Side chain by side chain on a nanobody

The target is a bacterial ErfK/YbiS/YcfS/YnhG family protein.

Target sequence: MQINISFKKQQLDVLGDDGALLASYAVSTALNGPGEQKDSGCTPRGAHIVRAKIGAGAAPYTVFRGRRPTGEIWTPELAAHYPGRDWILTRILWLSGCEPGFNRLGQVDSMQRYIYIHGTPDTELMGVAASHGCVRMRNTDVIALFDLVPVGTPVWLEDDTARD

Starting nanobody, numbered sequentially rather than by an antibody scheme: EVQLVESGGGLVQPGGSLTLSCAASGFTFSLNYMAWYRQAPGKKRELVAGIASGGGIRYMDSVKGRFTISRDNAKNSVYLQMNSLRAEDTAVYYCATADVEGGTPDFVWGQGTLVTVSS

This is the structural model for those sequences.
Amino acid sequence: MQINISFKKQQLDVLGDDGALLASYAVSTALNGPGEQKDSGCTPRGAHIVRAKIGAGAAPYTVFRGRRPTGEIWTPELAAHYPGRDWILTRILWLSGCEPGFNRLGQVDSMQRYIYIHGTPDTELMGVAASHGCVRMRNTDVIALFDLVPVGTPVWLEDDTARD
Amino acid sequence: EVQLVESGGGLVQPGGSLTLSCAASGFTFSLNYMAWYRQAPGKKRELVAGIASGGGIRYMDSVKGRFTISRDNAKNSVYLQMNSLRAEDTAVYYCATADVEGGTPDFVWGQGTLVTVSS
């Protein structure tokens, strides 16, 4: 089982071991596009794994900070009190890079940059690059993904933005 | 345990070609990212090419169009076809993988194979 993410399509595909498409979800990657540098606000490219999964059994819209639930449940009313707050909701799949010198170690370490796949407010558009580095999903989709894939699942982030 | 065994290095003239091979064992090869790294004397070890379990491929800029990485999951092998070799390609070339099954990112390196490009 493996995950492919297309920057061009803003789409996450789950593939079986034989390459069969098991699931497909819309995503939102970084507004600043593909990139591996710390503090770039870019979504890193290349080979990763699901290093950790956080939020098993949490209610949909559970708010996370520092990889821990805050006790808040996201609502439009809560969001109105905190304009500009970056929301991490529902589930977290924490990514680790597999390519030393490119997306692992030093200033290009995806895990140390806290690059997640996570849920996001219902008011955010999917299919459009609009995050600050993470891979954002609809809350129902991230629950489905979380339940489908184990820790250690390979993740390929495909820089296909320069192709048709 | 994971073992990676490189072969195919040697002495070649500028403009020449070599094929490097890496035989892998001790893990589910078809599920793992595989890569070639190289280290020239006095330099840091650097990624040359990588190939994901799903077939996604990435090359360092200086080898694009000259080198081709491939894998054969039936033979648990990864290859590096090196064409149009230059003196700056002289290095020890290492096969590498990441540990998918442990959930802890470990890299395993082979012993390396020397490629010398010299006239």
């Amino acid at each position: 089982m493996q995950i492919n993410i297309s920057f061009k399509k803003q789409q996450l595909d789950v593939l079986g071991d034989d390459g069969a498409l098991l699931a497909s979800y819309a995503v939102s990657t970084a507004l600043n596009g593909p990139g591996e540098q710390k503090d770039s606000g870019c979504t890193p490219r290349g080979a990763h794994i699901v290093r950790a999964k956080i939020g098993a059994g949490a209610a949909p819209y559970t708010v996370f900070r520092g990889r821990r639930p805050t006790g808040e449940i996201w609502t439009p009313e809560l969001a109105a009190h905190y304009p500009g707050r970056d929301w991490i909701l529902t589930r977290i799949l924490w990514l680790s890079g597999c390519e030393p010198g490119f997306n692992r170690l030093g200033q290009v370490d995806s895990m140390q940059r806290y690059i997640y796949i996570h849920g996001t407010p219902d008011t955010e558009l999917m299919g459009v690059a609009a995050s600050h580095g993470c891979v954002r999903m609809r809350n129902t989709d991230v629950i489905a993904l979380f339940d489908l894939v184990p820790v250690g699942t390979p993740v390929w982030l495909e820089d296909d933005t320069a192709r048709d | 345990e994971v073992q990676l065994v490189e072969s195919g290095g040697g002495l070649v003239q500028p403009g020449g070609s070599l094929t490097l091979s890496c035989a892998a064992s001790g893990f589910t090869f078809s599920l793992n990212y595989m890569a070639w790294y190289r280290q020239a004397p006095g330099k840091k070890r650097e990624l040359v090419a990588g190939i994901a379990s799903g077939g996604g491929i990435r090359y360092m800029d200086s080898v694009k169009g000259r080198f081709t990485i491939s894998r054969d999951n039936a033979k648990n092998s990864v290859y590096l076809q090196m064409n149009s070799l230059r003196a700056e390609d002289t290095a020890v070339y290492y096969c590498a993988t990441a540990d998918v099954e442990g959930g802890t990112p470990d890299f395993v390196w082979g012993q390396g194979t020397l490629v010398t490009v010299s006239s």

All structures and binding changes here are computed predictions, not lab measurements.

Q: Round 1 makes R58I in the binder's CDR2. Does predicted binding go down?

A: No, it goes up sharply. Arg58 forms a salt bridge with target Glu99 and rests against Phe102. Ile58 gives up the bridge but nestles among target Arg45, Phe102 and Trp156, a partly aromatic patch that probably suits a compact hydrophobic residue. Binder Leu47 and Met60 also close on Phe102, and Leu31 meets target Asp17, though Gly54 loses its backbone hydrogen bond to target Gln2. R58I carries forward.

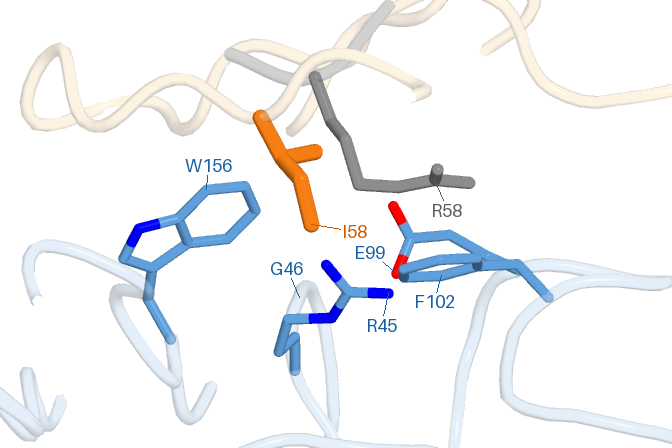
R58I beside target Arg45, Glu99, Phe102 and Trp156, with the old side chain gray, the new one orange and target residues blue. Throughout, dashed lines are the polar contacts of just the one model drawn; the description keeps to bonds found in a majority of the models.

Q: True or false: with S53I in CDR2, predicted binding falls short of the best design so far.

A: True, it is expected to bind less well. Ser53 hydrogen-bonds to target Gln2, whereas isoleucine can only lean against it, probably a poor trade beside a polar amide. The new contacts of binder Leu31 and Met60 also disappear. Ser53 stays.

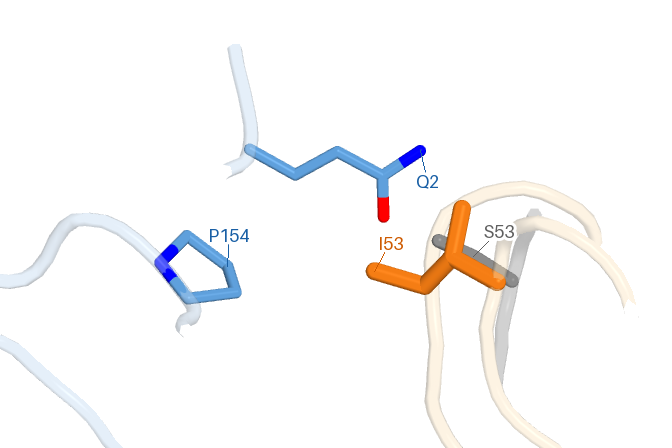
S53I with target Gln2 and Pro154.

Q: How would you characterise the effect of G54E, in the same loop?

A: Very unfavourable: predicted binding suffers badly. Gly54 only grazes target Gln2, and the glutamate variant cannot be placed reliably on the target. The loop may need glycine's small size or backbone freedom, but there are no trustworthy contacts to check that against.

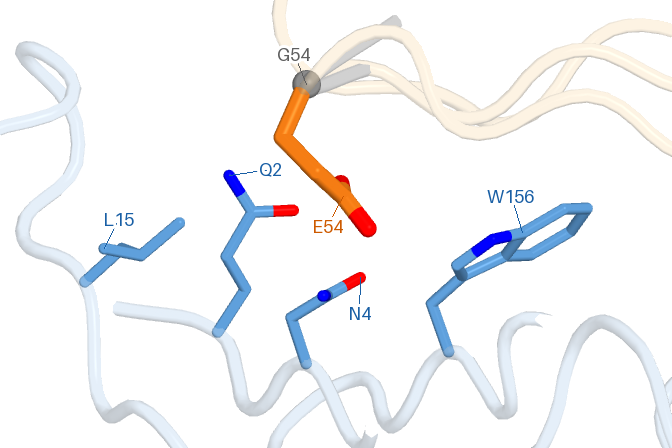
G54E laid onto the earlier design's pose, with target Gln2, Asn4, Leu15 and Trp156.

Q: How does I57S in CDR2, paired with P105F in CDR3, stack up against the best design so far?

A: Far behind it in predicted binding. Ile57 merely skims target Trp156 and Glu158, while Pro105 sits against target Ile49 and Cys98 and makes a backbone hydrogen bond to Arg104. The variant has no dependable binding geometry. Proline has more contacts to lose, but this round cannot separate the edits.

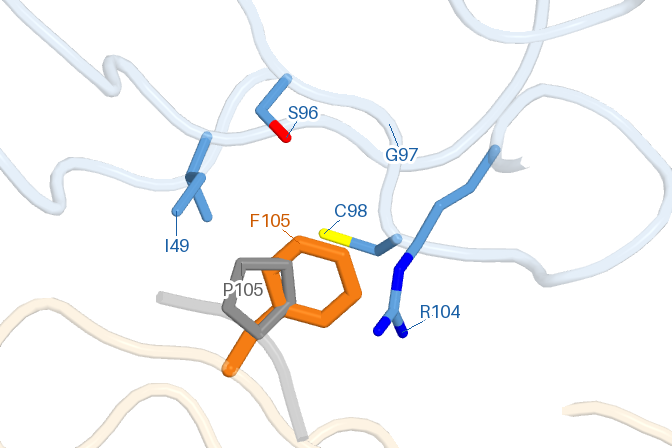
P105F with target Ile49, Cys98 and Arg104.

Q: If G54N in CDR2 and T104N in CDR3 were made together, would binding suffer?

A: Yes, it is predicted to suffer. Asn54 brushes target Asn4 and Trp156 instead of Gln2, and Asn104, like the threonine, hardly reaches target Ile49 and Arg51. Binder Asp106 gains a salt bridge with target Arg104, so the contacts do not explain the decline. Neither edit is kept.

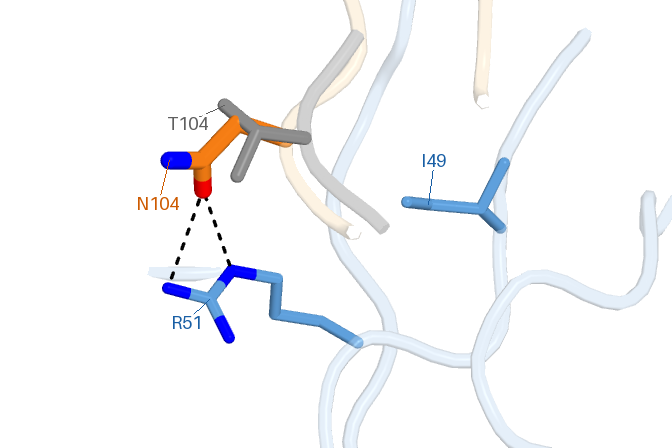
T104N with target Ile49 and Arg51.

Q: After P105Y alone, does predicted binding go down?

A: Yes, a long way. Proline's fit against target Ile49 and Cys98 gives way to an uncertain placement of the binder. Both variants with an aromatic residue here fare badly, suggesting that the site needs proline's compact ring or the constraint it puts on the backbone.

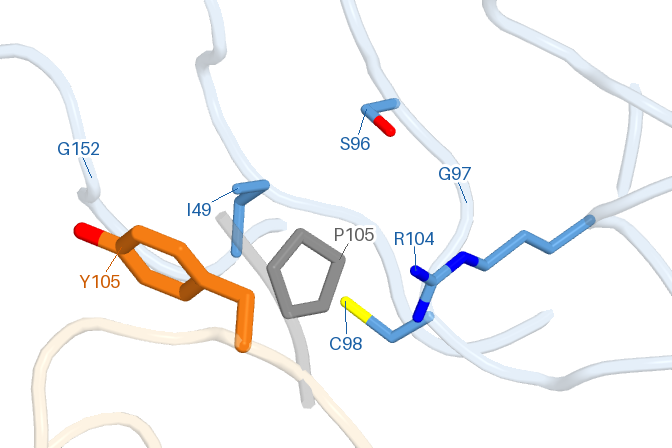
P105Y with target Ile49, Ser96, Cys98 and Arg104.

Q: True or false: with L31K in CDR1, the binder no longer matches the best design so far.

A: True, its predicted binding is weaker. Leu31 lies against target Asp17. Lysine could in principle pair with that acid, but it scarcely reaches it and forms no salt bridge, while binder Met60 loses touch with target Phe102. A nearby opposite charge does not guarantee an interaction.

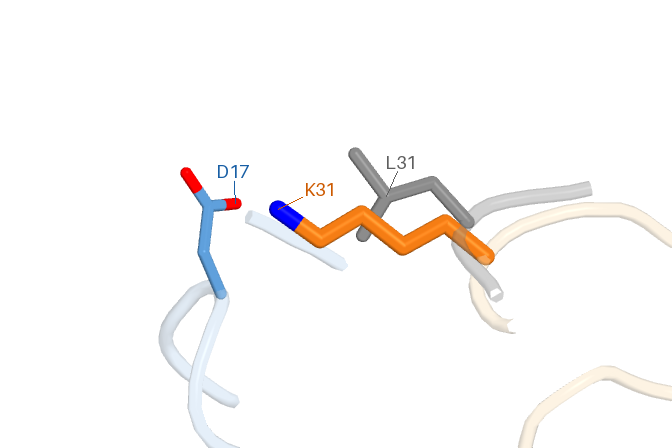
L31K with target Asp17.

Q: What is the effect of G56I in CDR2?

A: Strongly unfavourable for predicted binding. Gly56 has only glancing contact with target Trp156 and Glu158, and no convincing complex emerges with isoleucine. A branched side chain may crowd this spot or distort the loop.

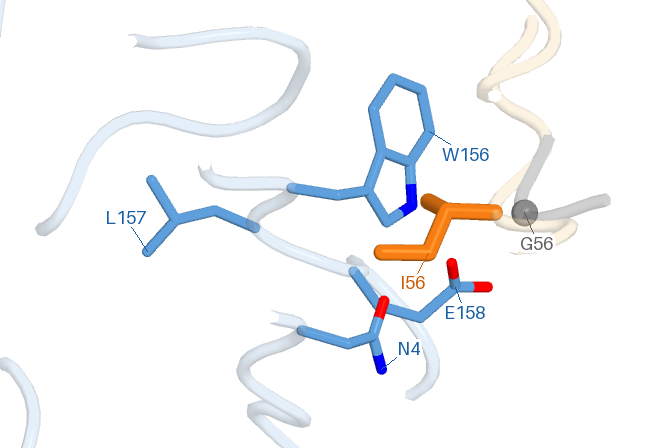
G56I laid onto the earlier design's pose, with target Asn4, Trp156 and Glu158.

Q: How does S53I combined with G54N compare with the best design so far?

A: Its predicted binding trails far behind. Ser53 and Gly54 both face target Gln2, but where their replacements sit is uncertain. Each edit has already appeared in a weaker variant, and removing serine's hydrogen bond along with glycine's flexibility may compound the cost.

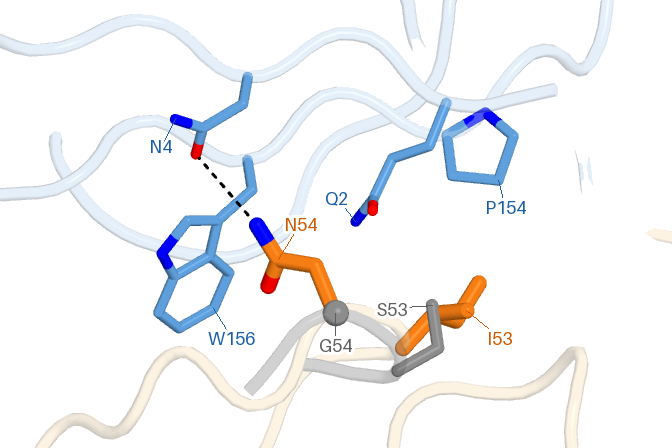
S53I and G54N with target Gln2, Asn4, Pro154 and Trp156.

Q: If G56L were made, would binding suffer?

A: Yes, predicted binding would suffer heavily. As with isoleucine, the variant finds no reliable position. Leucine branches farther from the backbone, so the trouble beside target Trp156 and Glu158 is more likely bulk, or the loss of glycine, than one particular shape.

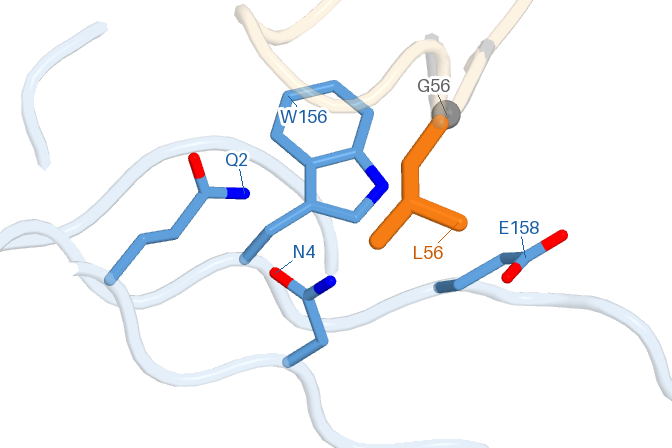
G56L with target Gln2, Asn4, Trp156 and Glu158.

Q: Does predicted binding drop after F107D in CDR3?

A: Yes, steeply. Phe107 covers target Cys98 and Pro100, and the aspartate variant yields no trustworthy arrangement. A short, charged side chain is plausibly a poor partner for those largely nonpolar residues, since burying a charge is costly.

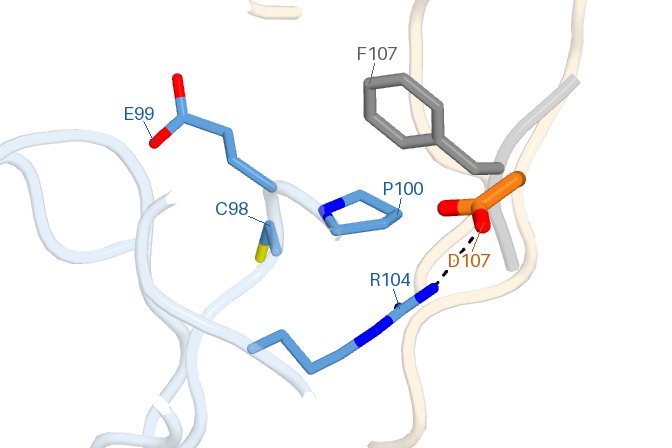
F107D with target Cys98, Glu99, Pro100 and Arg104.

Q: True or false: F107Y leaves predicted binding below that of the best design so far.

A: True, and far below. Tyr107 keeps phenylalanine's contacts with target Cys98 and Pro100 and adds Glu99, so the contacts alone do not account for the loss. The added hydroxyl may be hard to accommodate, which would fit a dislike of polar groups here.

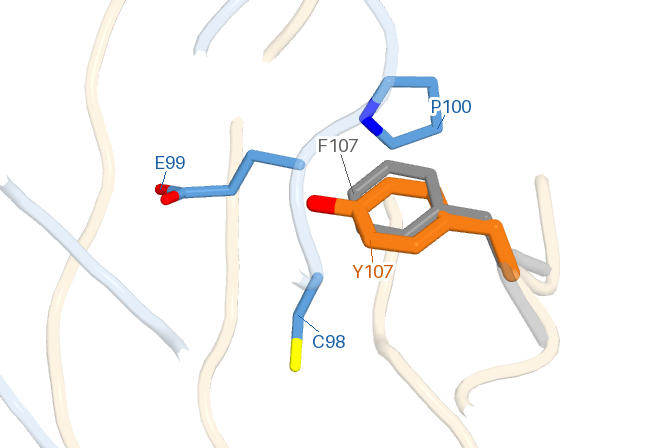
F107Y with target Cys98, Glu99 and Pro100.

Q: How would you describe the joint effect of G54S in CDR2 and A98W in CDR3?

A: Highly unfavourable, with much weaker predicted binding. Binder Gly54 and Ala98 lightly touch target Gln2 and Cys98 respectively, and the variant's placement is unresolved. Tryptophan may be too large, or losing glycine may upset CDR2, but neither edit can be singled out.

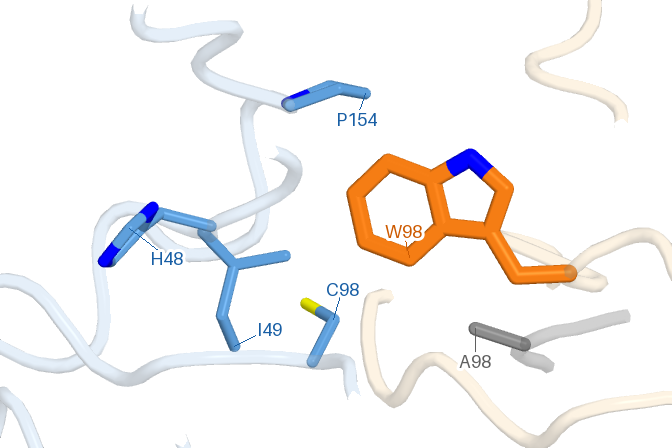
A98W with target His48, Ile49, Cys98 and Pro154.

Q: Where does V100M in CDR3 stand against the best design so far?

A: Behind it in predicted binding. Val100 rests on target Ile49, while the longer methionine lies against Cys98. Binder Asp61 and Lys64 gain salt bridges with target Arg45 and Asp159 respectively, but Lys64 also nears the like charge of Arg45. Binder Ser53 loses its hydrogen bond, and Leu31 and Met60 their packing, which seems to outweigh the gains.

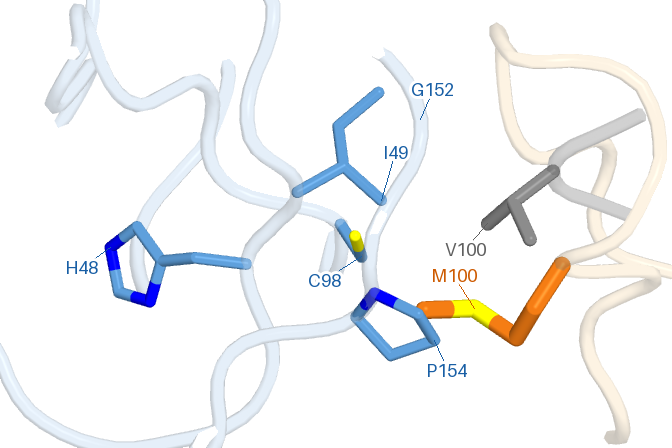
V100M with target Ile49, Cys98 and Pro154.

Q: If T104I and F107L were both made in CDR3, would binding suffer?

A: No, predicted binding would improve. Ile104 still only grazes target Ile49 and leaves Arg51. Leu107 keeps the contact with target Pro100 but gives up Cys98, and binder Asp106 gains a salt bridge with target Arg104. A smaller nonpolar residue at 107 may help the loop settle, though neither edit is tested alone and the same bridge appears in the weaker variant of round 5. Both edits carry forward with R58I.

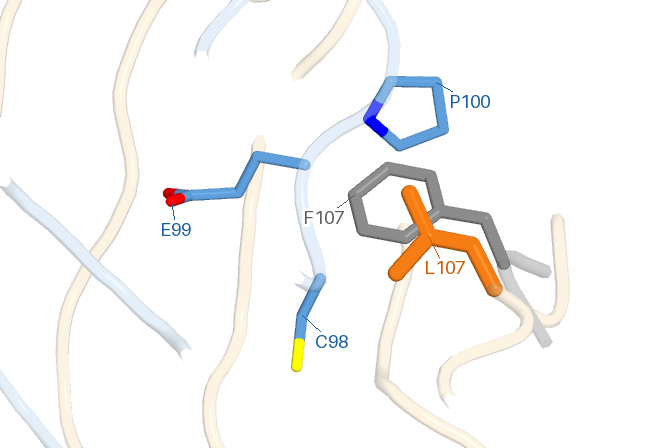
F107L with target Cys98, Glu99 and Pro100.

Q: With I104N made on that design, does predicted binding go down?

A: No, it goes up, and the edit stays. Asn104, like isoleucine, only brushes target Ile49, while binder Val100 gains contact with target Pro154. A polar residue may suit this lightly engaged position or shift the loop. That casts suspicion on G54N in round 5, although position 107 differs between the two variants.

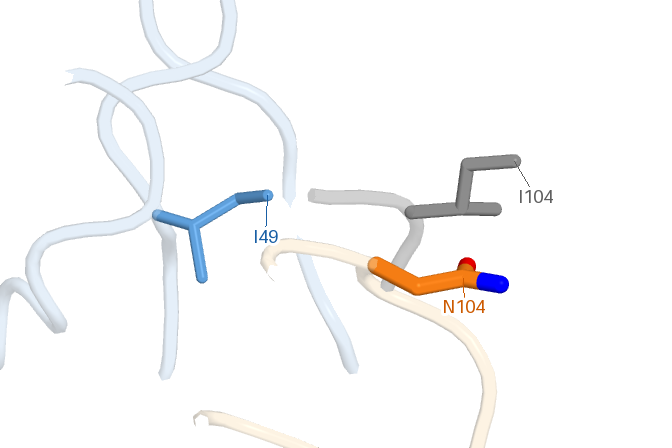
I104N with target Ile49.

The best design overall carries R58I, T104N and F107L relative to the start. Its predicted binding is far better, and its interface is modelled with confidence.

Final sequence: EVQLVESGGGLVQPGGSLTLSCAASGFTFSLNYMAWYRQAPGKKRELVAGIASGGGIIYMDSVKGRFTISRDNAKNSVYLQMNSLRAEDTAVYYCATADVEGGNPDLVWGQGTLVTVSS

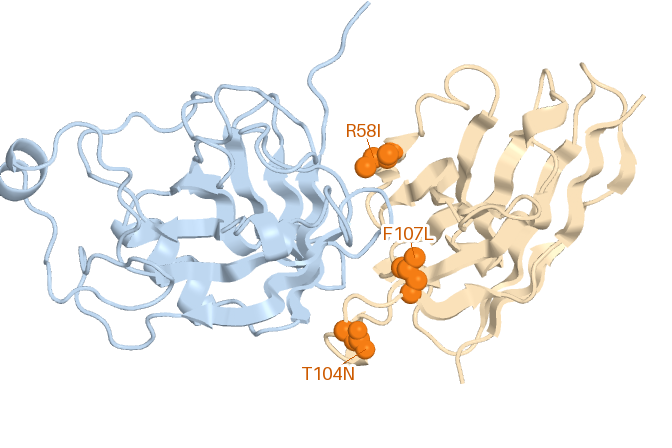
The whole final complex, with the target pale blue, the binder pale orange and the side chains that differ from the start as orange spheres.

So what does this target want? The predictions favor hydrophobic cover for its Phe102 and Trp156, supplied by binder Ile58, the clearest single gain, together with Leu47, Met60 and Ala52. Binder Tyr33, Tyr37 and Ser53 add hydrogen bonds to target Glu99, the Pro100 backbone and Gln2 respectively, though the tyrosines are never varied. Against target Asp17, leucine at binder position 31 is preferred to lysine.

In CDR3, they favor compact side chains: Pro105 against target Ile49, Cys98 and Arg104, Val100 against target Pro154, and Leu107 against target Pro100. Binder Asp106 pairs with target Arg104, and asparagine beats isoleucine at binder position 104.

The predictions argue against aromatic residues at binder position 105, polar or charged groups at 107, and trading Ser53's hydroxyl for hydrophobic bulk. They also favor leaving Gly54 and Gly56 alone: both make little contact, yet every variant that replaces either one falls behind.